# Side-chain swaps in a minibinder against a Planctomycetota insulinase family protein

Target, an insulinase family protein from Planctomycetota: MAAAASSIIAVSGRVDAAELEEALETLLGGWRGLAEEPTPASAPPRGYDHIEDETNQVQIVLMHDAPAEPSEDAVLERLAVRVLSGGMSSRLFTEVREKRGLCYSVHARYSTDRDFGLVSASVGTQPDRAQESLDVLVSEMQRLSTPEGKITPEEFRRAVAGLKSGLVFSGESTDARASAAAHDLFRLGRPRSLAEIAAEIDAVTLDRLNAYVASRQMGRVTVQTLGPEALTVPASIR

Starting minibinder: GFDIKLGSLKEGNMVYFILRVRDEDTGRIKYWVQPEPADPNITDAELTAEMEELAEFLESELKKRGINLKITVVN

Predicted structure:
Amino acid sequence: MAAAASSIIAVSGRVDAAELEEALETLLGGWRGLAEEPTPASAPPRGYDHIEDETNQVQIVLMHDAPAEPSEDAVLERLAVRVLSGGMSSRLFTEVREKRGLCYSVHARYSTDRDFGLVSASVGTQPDRAQESLDVLVSEMQRLSTPEGKITPEEFRRAVAGLKSGLVFSGESTDARASAAAHDLFRLGRPRSLAEIAAEIDAVTLDRLNAYVASRQMGRVTVQTLGPEALTVPASIR
Amino acid sequence: GFDIKLGSLKEGNMVYFILRVRDEDTGRIKYWVQPEPADPNITDAELTAEMEELAEFLESELKKRGINLKITVVN
């Protein structure tokens, strides 16, 4: 009887994401499933990467390191990014799109996890404006750390109001509150009450925020572009 | 691989049980959430015990399906 080889099955193998999800859906059938947009699992490689494509809609992405969620600086970075990209009065919208007409879209976003943080800024533009769009994007992001680019009282008040408005919306539904709580629990190791989050925002002063941005380090910079021609990365971020 | 964590939030008369699965290769995250009415006097230790029992149950059931993964309870 030669059953020995066929009877020794050490079940060891890679778990397929769809297989795991299906099993959990079955086991937790009464639970509500909520998905998030992917957050990078690690910092992207530094440097410049270009994907050649004959599109007339060039995409430019700049990425740099930022504080992880548990850092005391996370709320400061979040406010700084709202100054850059927190609406139609923000610096990137004003300087890249409104004043110069360089782009279809420009946005910056701060993404965090327990031991990782990232700011990404993106521009959608046409080929003949792509180099200038990259140059202005980099210039505006760097200007934040200069004396000339200090955050103004008006910008500060607007950024605070924007963060607190988002907080109110997260408290208005069970799903939004659960998603916010899950974020804190798994990125901080504990949930924060809405009052605690509001108090963290309210404790920030303009002077503290400007001290932070003056010393702010971009760290590793990644530039990615999609379009017909590679761009020249500004020397100031090399 | 996968990072699987089970946690809870007590808020008023409710407890929210939350399972998070992170795909470590892609960064994709999915949550499963269950709000439950709760005794306002339930202790953190009692909640942790309930979560540990649930994690053990889920680990056992996944193992029956050939999935050997650890579920970490978070307080």

All structures and binding effects described here were inferred by computation, and none was measured.

## 1. Binder positions 5, 20 and 27

The candidate containing lysine 5 to asparagine, arginine 20 to tyrosine and glycine 27 to leucine was predicted to bind more loosely than the starting design, the first incumbent. Lys5 and Arg20 had rested against target Phe186, while Gly27 grazed target Pro38 and Thr39. No reliable pose emerged, and no single swap could be blamed.

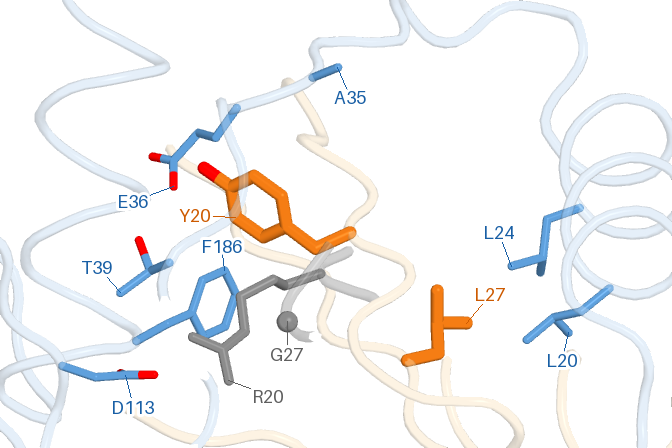
Glycine 27 to leucine and arginine 20 to tyrosine, overlaid on the earlier pose near target Thr39, Asp113 and Phe186, with old side chains gray, new ones orange and target residues blue. The close-ups each come from a single predicted structure, whose polar contacts are dashed; the text counts only contacts that most of the models share.

## 2. Binder positions 19 and 27

Swapping leucine 19 to valine and glycine 27 to valine was expected to weaken binding. Leu19, on the second strand, had reached target Leu24 and Leu28. The shorter valine may have fallen short, or Gly27 may have left little room for a side chain, but the pose was too uncertain to tell.

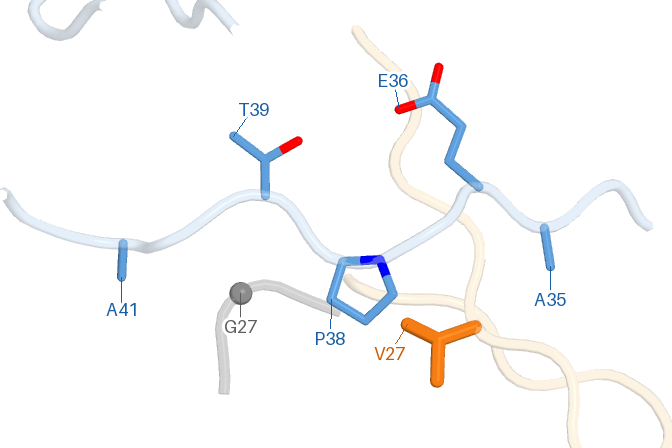
Glycine 27 to valine, overlaid on the earlier pose near target Pro38 and Thr39.

## 3. Binder positions 4, 29 and 61

With isoleucine 4 to arginine, isoleucine 29 to leucine and glutamate 61 to arginine, predicted affinity fell below the incumbent's. Ile4 had brushed target Leu20, Ile29 had shared a backbone hydrogen bond with target Glu36, and Glu61 had leaned on target Leu27. A charge near the greasy Leu20 was a possible liability, though no dependable pose was available to check.

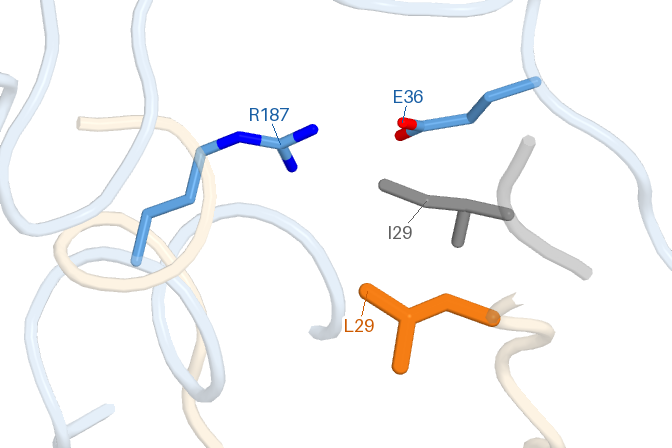
Isoleucine 29 to leucine, overlaid on the earlier pose near target Glu36 and Arg187.

## 4. Binder positions 11, 31 and 62

The combination of glutamate 11 to isoleucine, tyrosine 31 to methionine and leucine 62 to tryptophan was computed to be affinity-reducing. It removed the charge that paired with target Arg177 and the ring that met target Leu34, Ala182 and Phe186, and added bulk where Leu62 had fitted against target Leu20, Leu24 and Leu27. The complex could not be modelled with confidence.

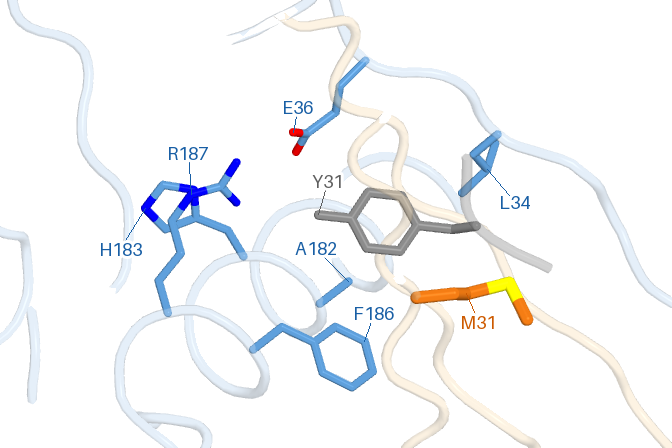
Tyrosine 31 to methionine, overlaid on the earlier pose near target Leu34, Ala182 and Phe186.

## 5. Binder position 20

The sequence containing arginine 20 to glutamine was predicted to bind far more tightly, and became the incumbent. Arginine had only packed against target Phe186, whereas glutamine also hydrogen-bonded to that residue's backbone. The shorter, neutral amide probably suited a site with both a nonpolar ring and an accessible polar backbone group.

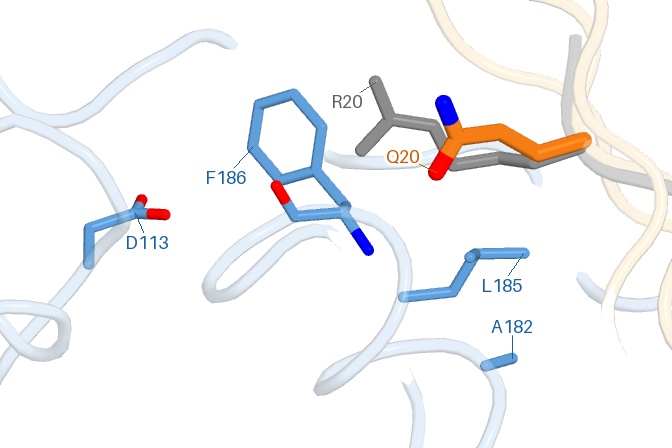
Arginine 20 to glutamine beside target Ala182, Leu185 and Phe186.

## 6. Binder position 17

Swapping phenylalanine 17 to glutamine was expected to weaken binding severely. Phe17 had lain against target Trp31, and without it no trustworthy pose was found. A polar amide was presumably a poor partner for the broad indole ring.

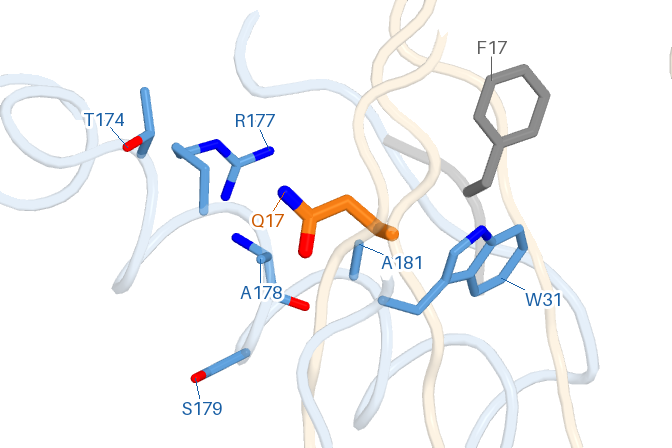
Phenylalanine 17 to glutamine, overlaid on the earlier pose near target Trp31 and Ala178.

## 7. Binder positions 11 and 62

With glutamate 11 to alanine and leucine 62 to methionine, modelled affinity declined. Alanine gave up the salt bridge to target Arg177 and the hydrogen bond to the backbone of target Leu194. Methionine kept target Leu24 and Leu27 but exchanged Leu20 for Ala23. The lost polar contacts seemed the likelier cost, although neither swap was tested alone.

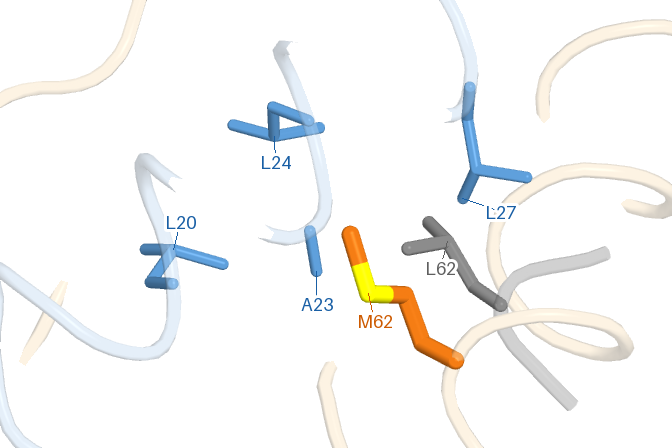
Leucine 62 to methionine beside target Leu20, Ala23, Leu24 and Leu27.

## 8. Binder positions 17, 24 and 69

The candidate combining phenylalanine 17 to leucine, glutamate 24 to lysine and leucine 69 to valine was classed as affinity-reducing in the predictions. Leu17 still met target Trp31, and binder position 24 had no lasting target contact either way. Val69 no longer reached target Leu20, so smaller hydrophobic side chains may have covered the target less completely.

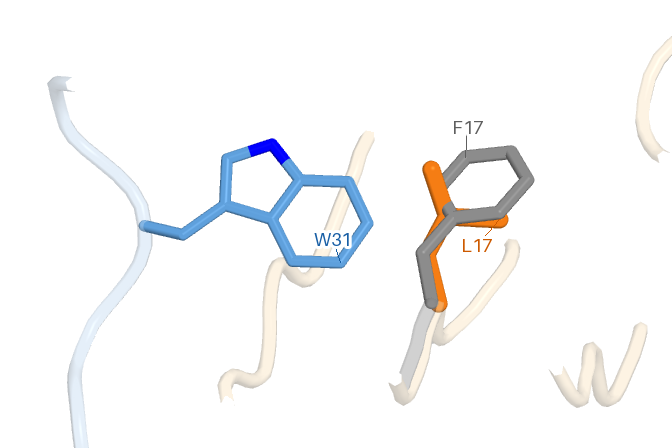
Phenylalanine 17 to leucine beside target Trp31.

## 9. Binder positions 2 and 34

The sequence containing phenylalanine 2 to asparagine and glutamine 34 to serine was predicted to bind far more loosely. Phe2 had covered target Val15, Ala17 and Leu20, whereas asparagine offered only a hydrogen bond to the Val15 backbone, and the pose shifted. Ser34 still touched target Trp31, which made the lost ring the more plausible cause.

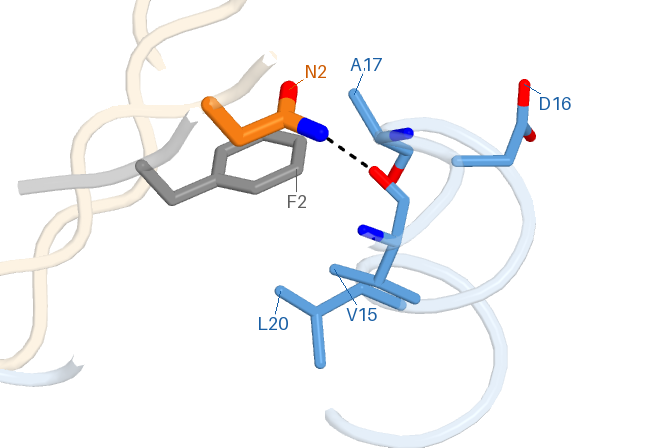
Phenylalanine 2 to asparagine beside target Val15, Ala17 and Leu20.

## 10. Binder positions 32 and 34

Swapping tryptophan 32 to tyrosine and glutamine 34 to methionine was expected to weaken binding greatly. Trp32 had spanned target Leu24, Leu28 and Trp31 and hydrogen-bonded to target Glu25, and Gln34 had also touched Trp31. Tyrosine may have been unable to match the indole's shape, but the pose was unreliable and the swaps were not separated.

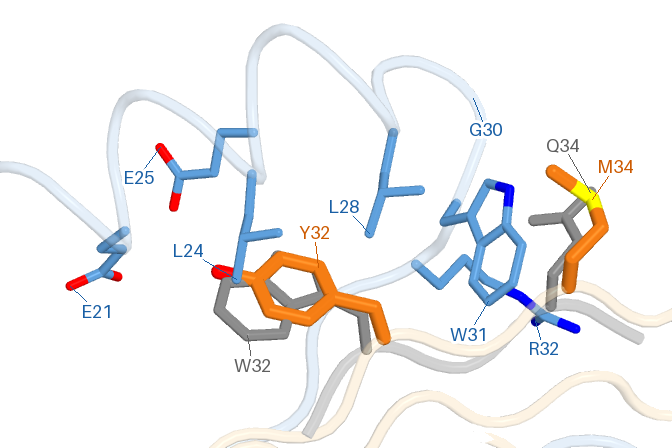
Tryptophan 32 to tyrosine and glutamine 34 to methionine near target Leu24, Glu25, Leu28 and Trp31.

## 11. Binder position 61

With glutamate 61 to threonine, predicted affinity dropped. Threonine still touched target Leu27, but binder Arg65, a helical turn away, no longer did. Glutamate may have held that arginine in place, and β-branched threonine generally suits helices less well.

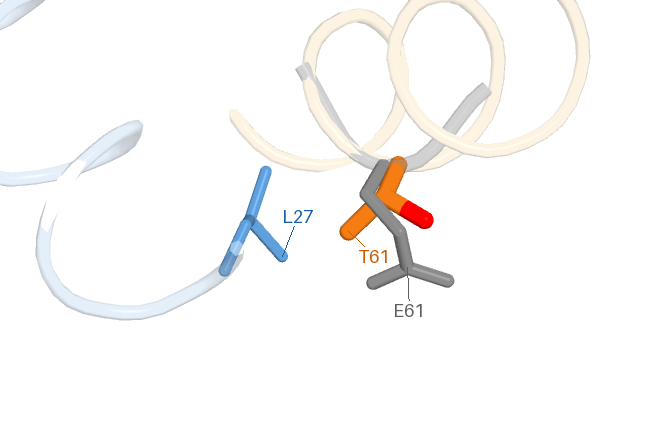
Glutamate 61 to threonine beside target Leu27.

## 12. Binder positions 31 and 50

The pairing of tyrosine 31 to phenylalanine and glutamate 50 to arginine was computed to be affinity-enhancing, and became the incumbent. Phe31 kept the backbone hydrogen bond to target Leu34 and the packing against Leu34 and Ala182, and added target Phe186. Losing the hydroxyl may have let the ring settle better. Binder position 50 made no persistent target contact, though an indirect effect of its charge reversal remained possible.

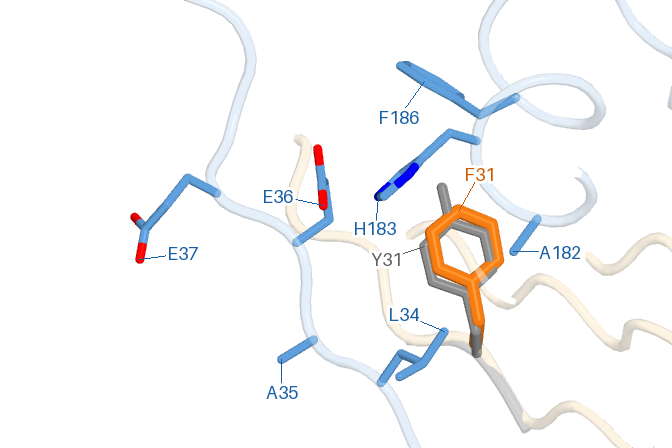
Tyrosine 31 to phenylalanine beside target Leu34, Ala182 and Phe186.

## 13. Binder positions 31, 65 and 68

The sequence containing phenylalanine 31 to asparagine, arginine 65 to tryptophan and asparagine 68 to lysine was predicted to bind about as tightly as the incumbent, which was retained. Asn31 kept its backbone bond but lost target Phe186. Trp65 left target Leu27 for Glu22, Ala23 and Thr26, and binder position 68 stayed out of steady contact. Gains and losses may have cancelled, but a ring at binder position 31 appeared dispensable in this setting.

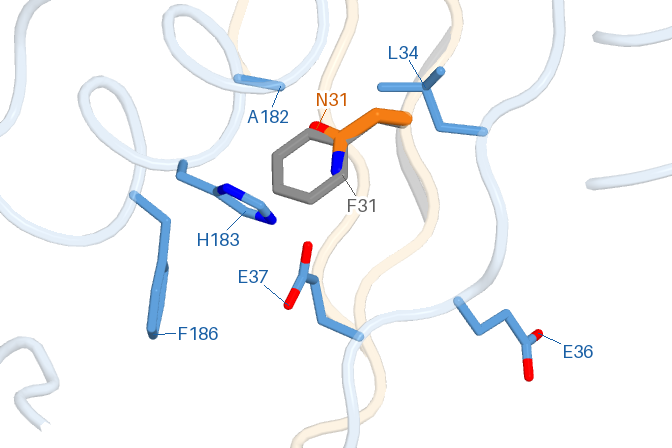
Phenylalanine 31 to asparagine beside target Leu34, Ala182 and Phe186.

## 14. Binder positions 14, 29 and 34

Swapping methionine 14 to lysine, isoleucine 29 to proline and glutamine 34 to asparagine was expected to strengthen binding, and all were carried forward. Lys14 hydrogen-bonded to target Thr174, which methionine had only skimmed, and Asn34 stayed on target Trp31. Pro29, lacking an amide hydrogen, kept target Phe186 but lost the backbone bond to target Glu36. Binder Lys30 switched a salt bridge from target Glu25 to Glu36, and binder Phe31 reached target His183, suggesting that the third strand had resettled.

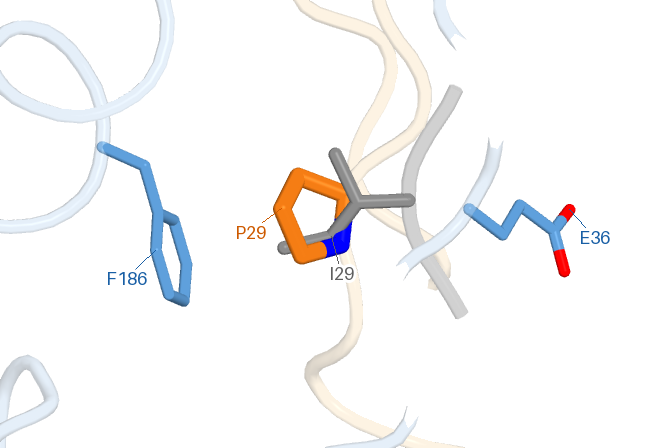
Isoleucine 29 to proline beside target Glu36 and Phe186.

## 15. Binder position 33

With valine 33 to tryptophan, modelled affinity fell steeply. Tryptophan kept valine's contacts with target Arg32, Leu34 and Ala178 and added Thr174. However, binder Lys30 lost its bridge to target Glu36, and binder Phe31 lost target His183. The bulky ring probably disturbed the seating of the strand.

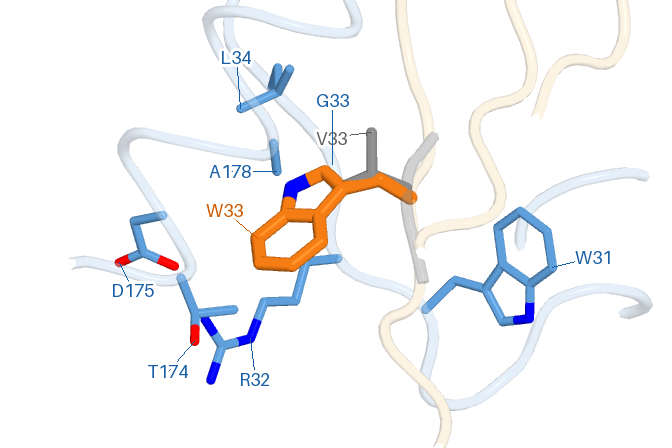
Valine 33 to tryptophan beside target Arg32, Leu34, Thr174 and Ala178.

## 16. Binder positions 14 and 29

Reverting lysine 14 to methionine and proline 29 to isoleucine was classed as affinity-reducing in the predictions. The backbone bond to target Glu36 returned, but the hydrogen bond to target Thr174, the salt bridge to Glu36 and the His183 contact disappeared. Since binder Asn34 remained, the earlier gain seemed to depend on Lys14, Pro29 or both.

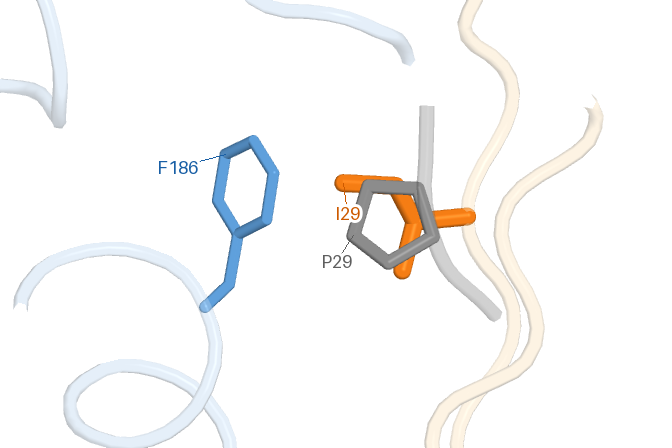
Proline 29 to isoleucine beside target Phe186.

## 17. Binder position 29

The sequence containing proline 29 to methionine was predicted to bind far more loosely. Methionine still met target Phe186, yet binder Lys30 moved from target Glu36 back to Glu25, and contacts with target His183 and Gly33 were lost. Proline's value therefore probably lay in shaping the backbone, which neither methionine nor isoleucine reproduced.

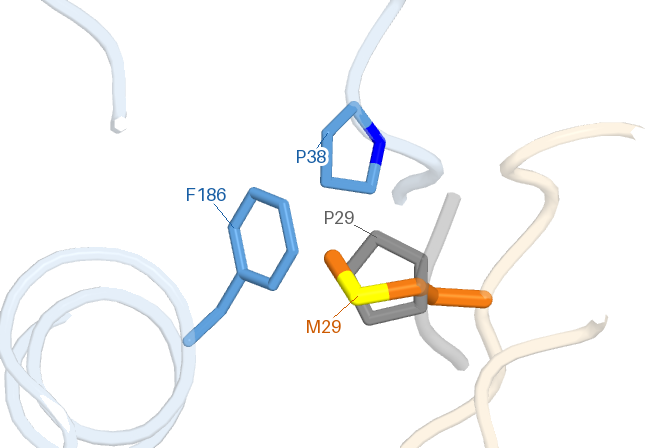
Proline 29 to methionine beside target Pro38 and Phe186.

## The final design and the target's preferences

The best design was candidate 14: GFDIKLGSLKEGNKVYFILQVRDEDTGRPKFWVNPEPADPNITDAELTARMEELAEFLESELKKRGINLKITVVN

It differed from the start by Lys14, Gln20, Pro29, Phe31, Asn34 and Arg50, and was predicted to bind far better, with a confidently modelled interface.

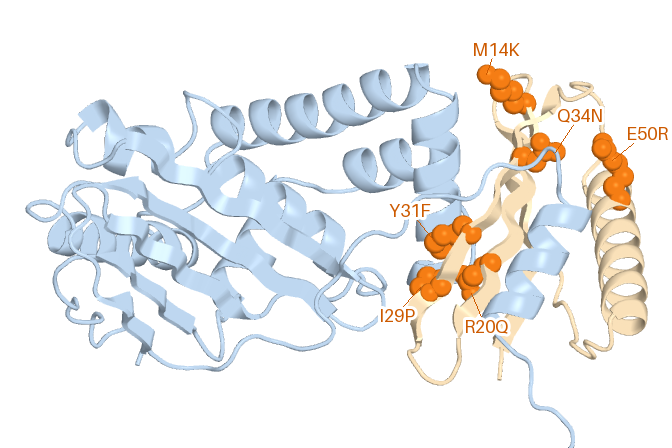
The whole final complex, with the target pale blue, the binder pale orange and side chains that differ from the start as orange spheres.

The predictions favored a binder strand paired with the backbone of target Arg32 and Leu34, with proline at position 29 and a compact valine at 33. They also favored generous hydrophobic cover: binder Phe17 on target Trp31 and, on less direct evidence, Trp32 over target Leu24 and Leu28, Phe2 over target Val15 and Leu20, and leucines at binder positions 19, 62 and 69.

Among polar residues, the clearest computed preference was for binder Gln20 at the backbone of target Phe186, along with Glu61 on the binder helix. Binder Glu11 facing target Arg177 and Lys14 facing target Thr174 were supported only by combined swaps, and position 31 appeared more permissive. The predictions disfavored shrinking the hydrophobic anchors or making them polar, crowding binder position 33, and replacing Pro29, even where the substitute restored a hydrogen bond.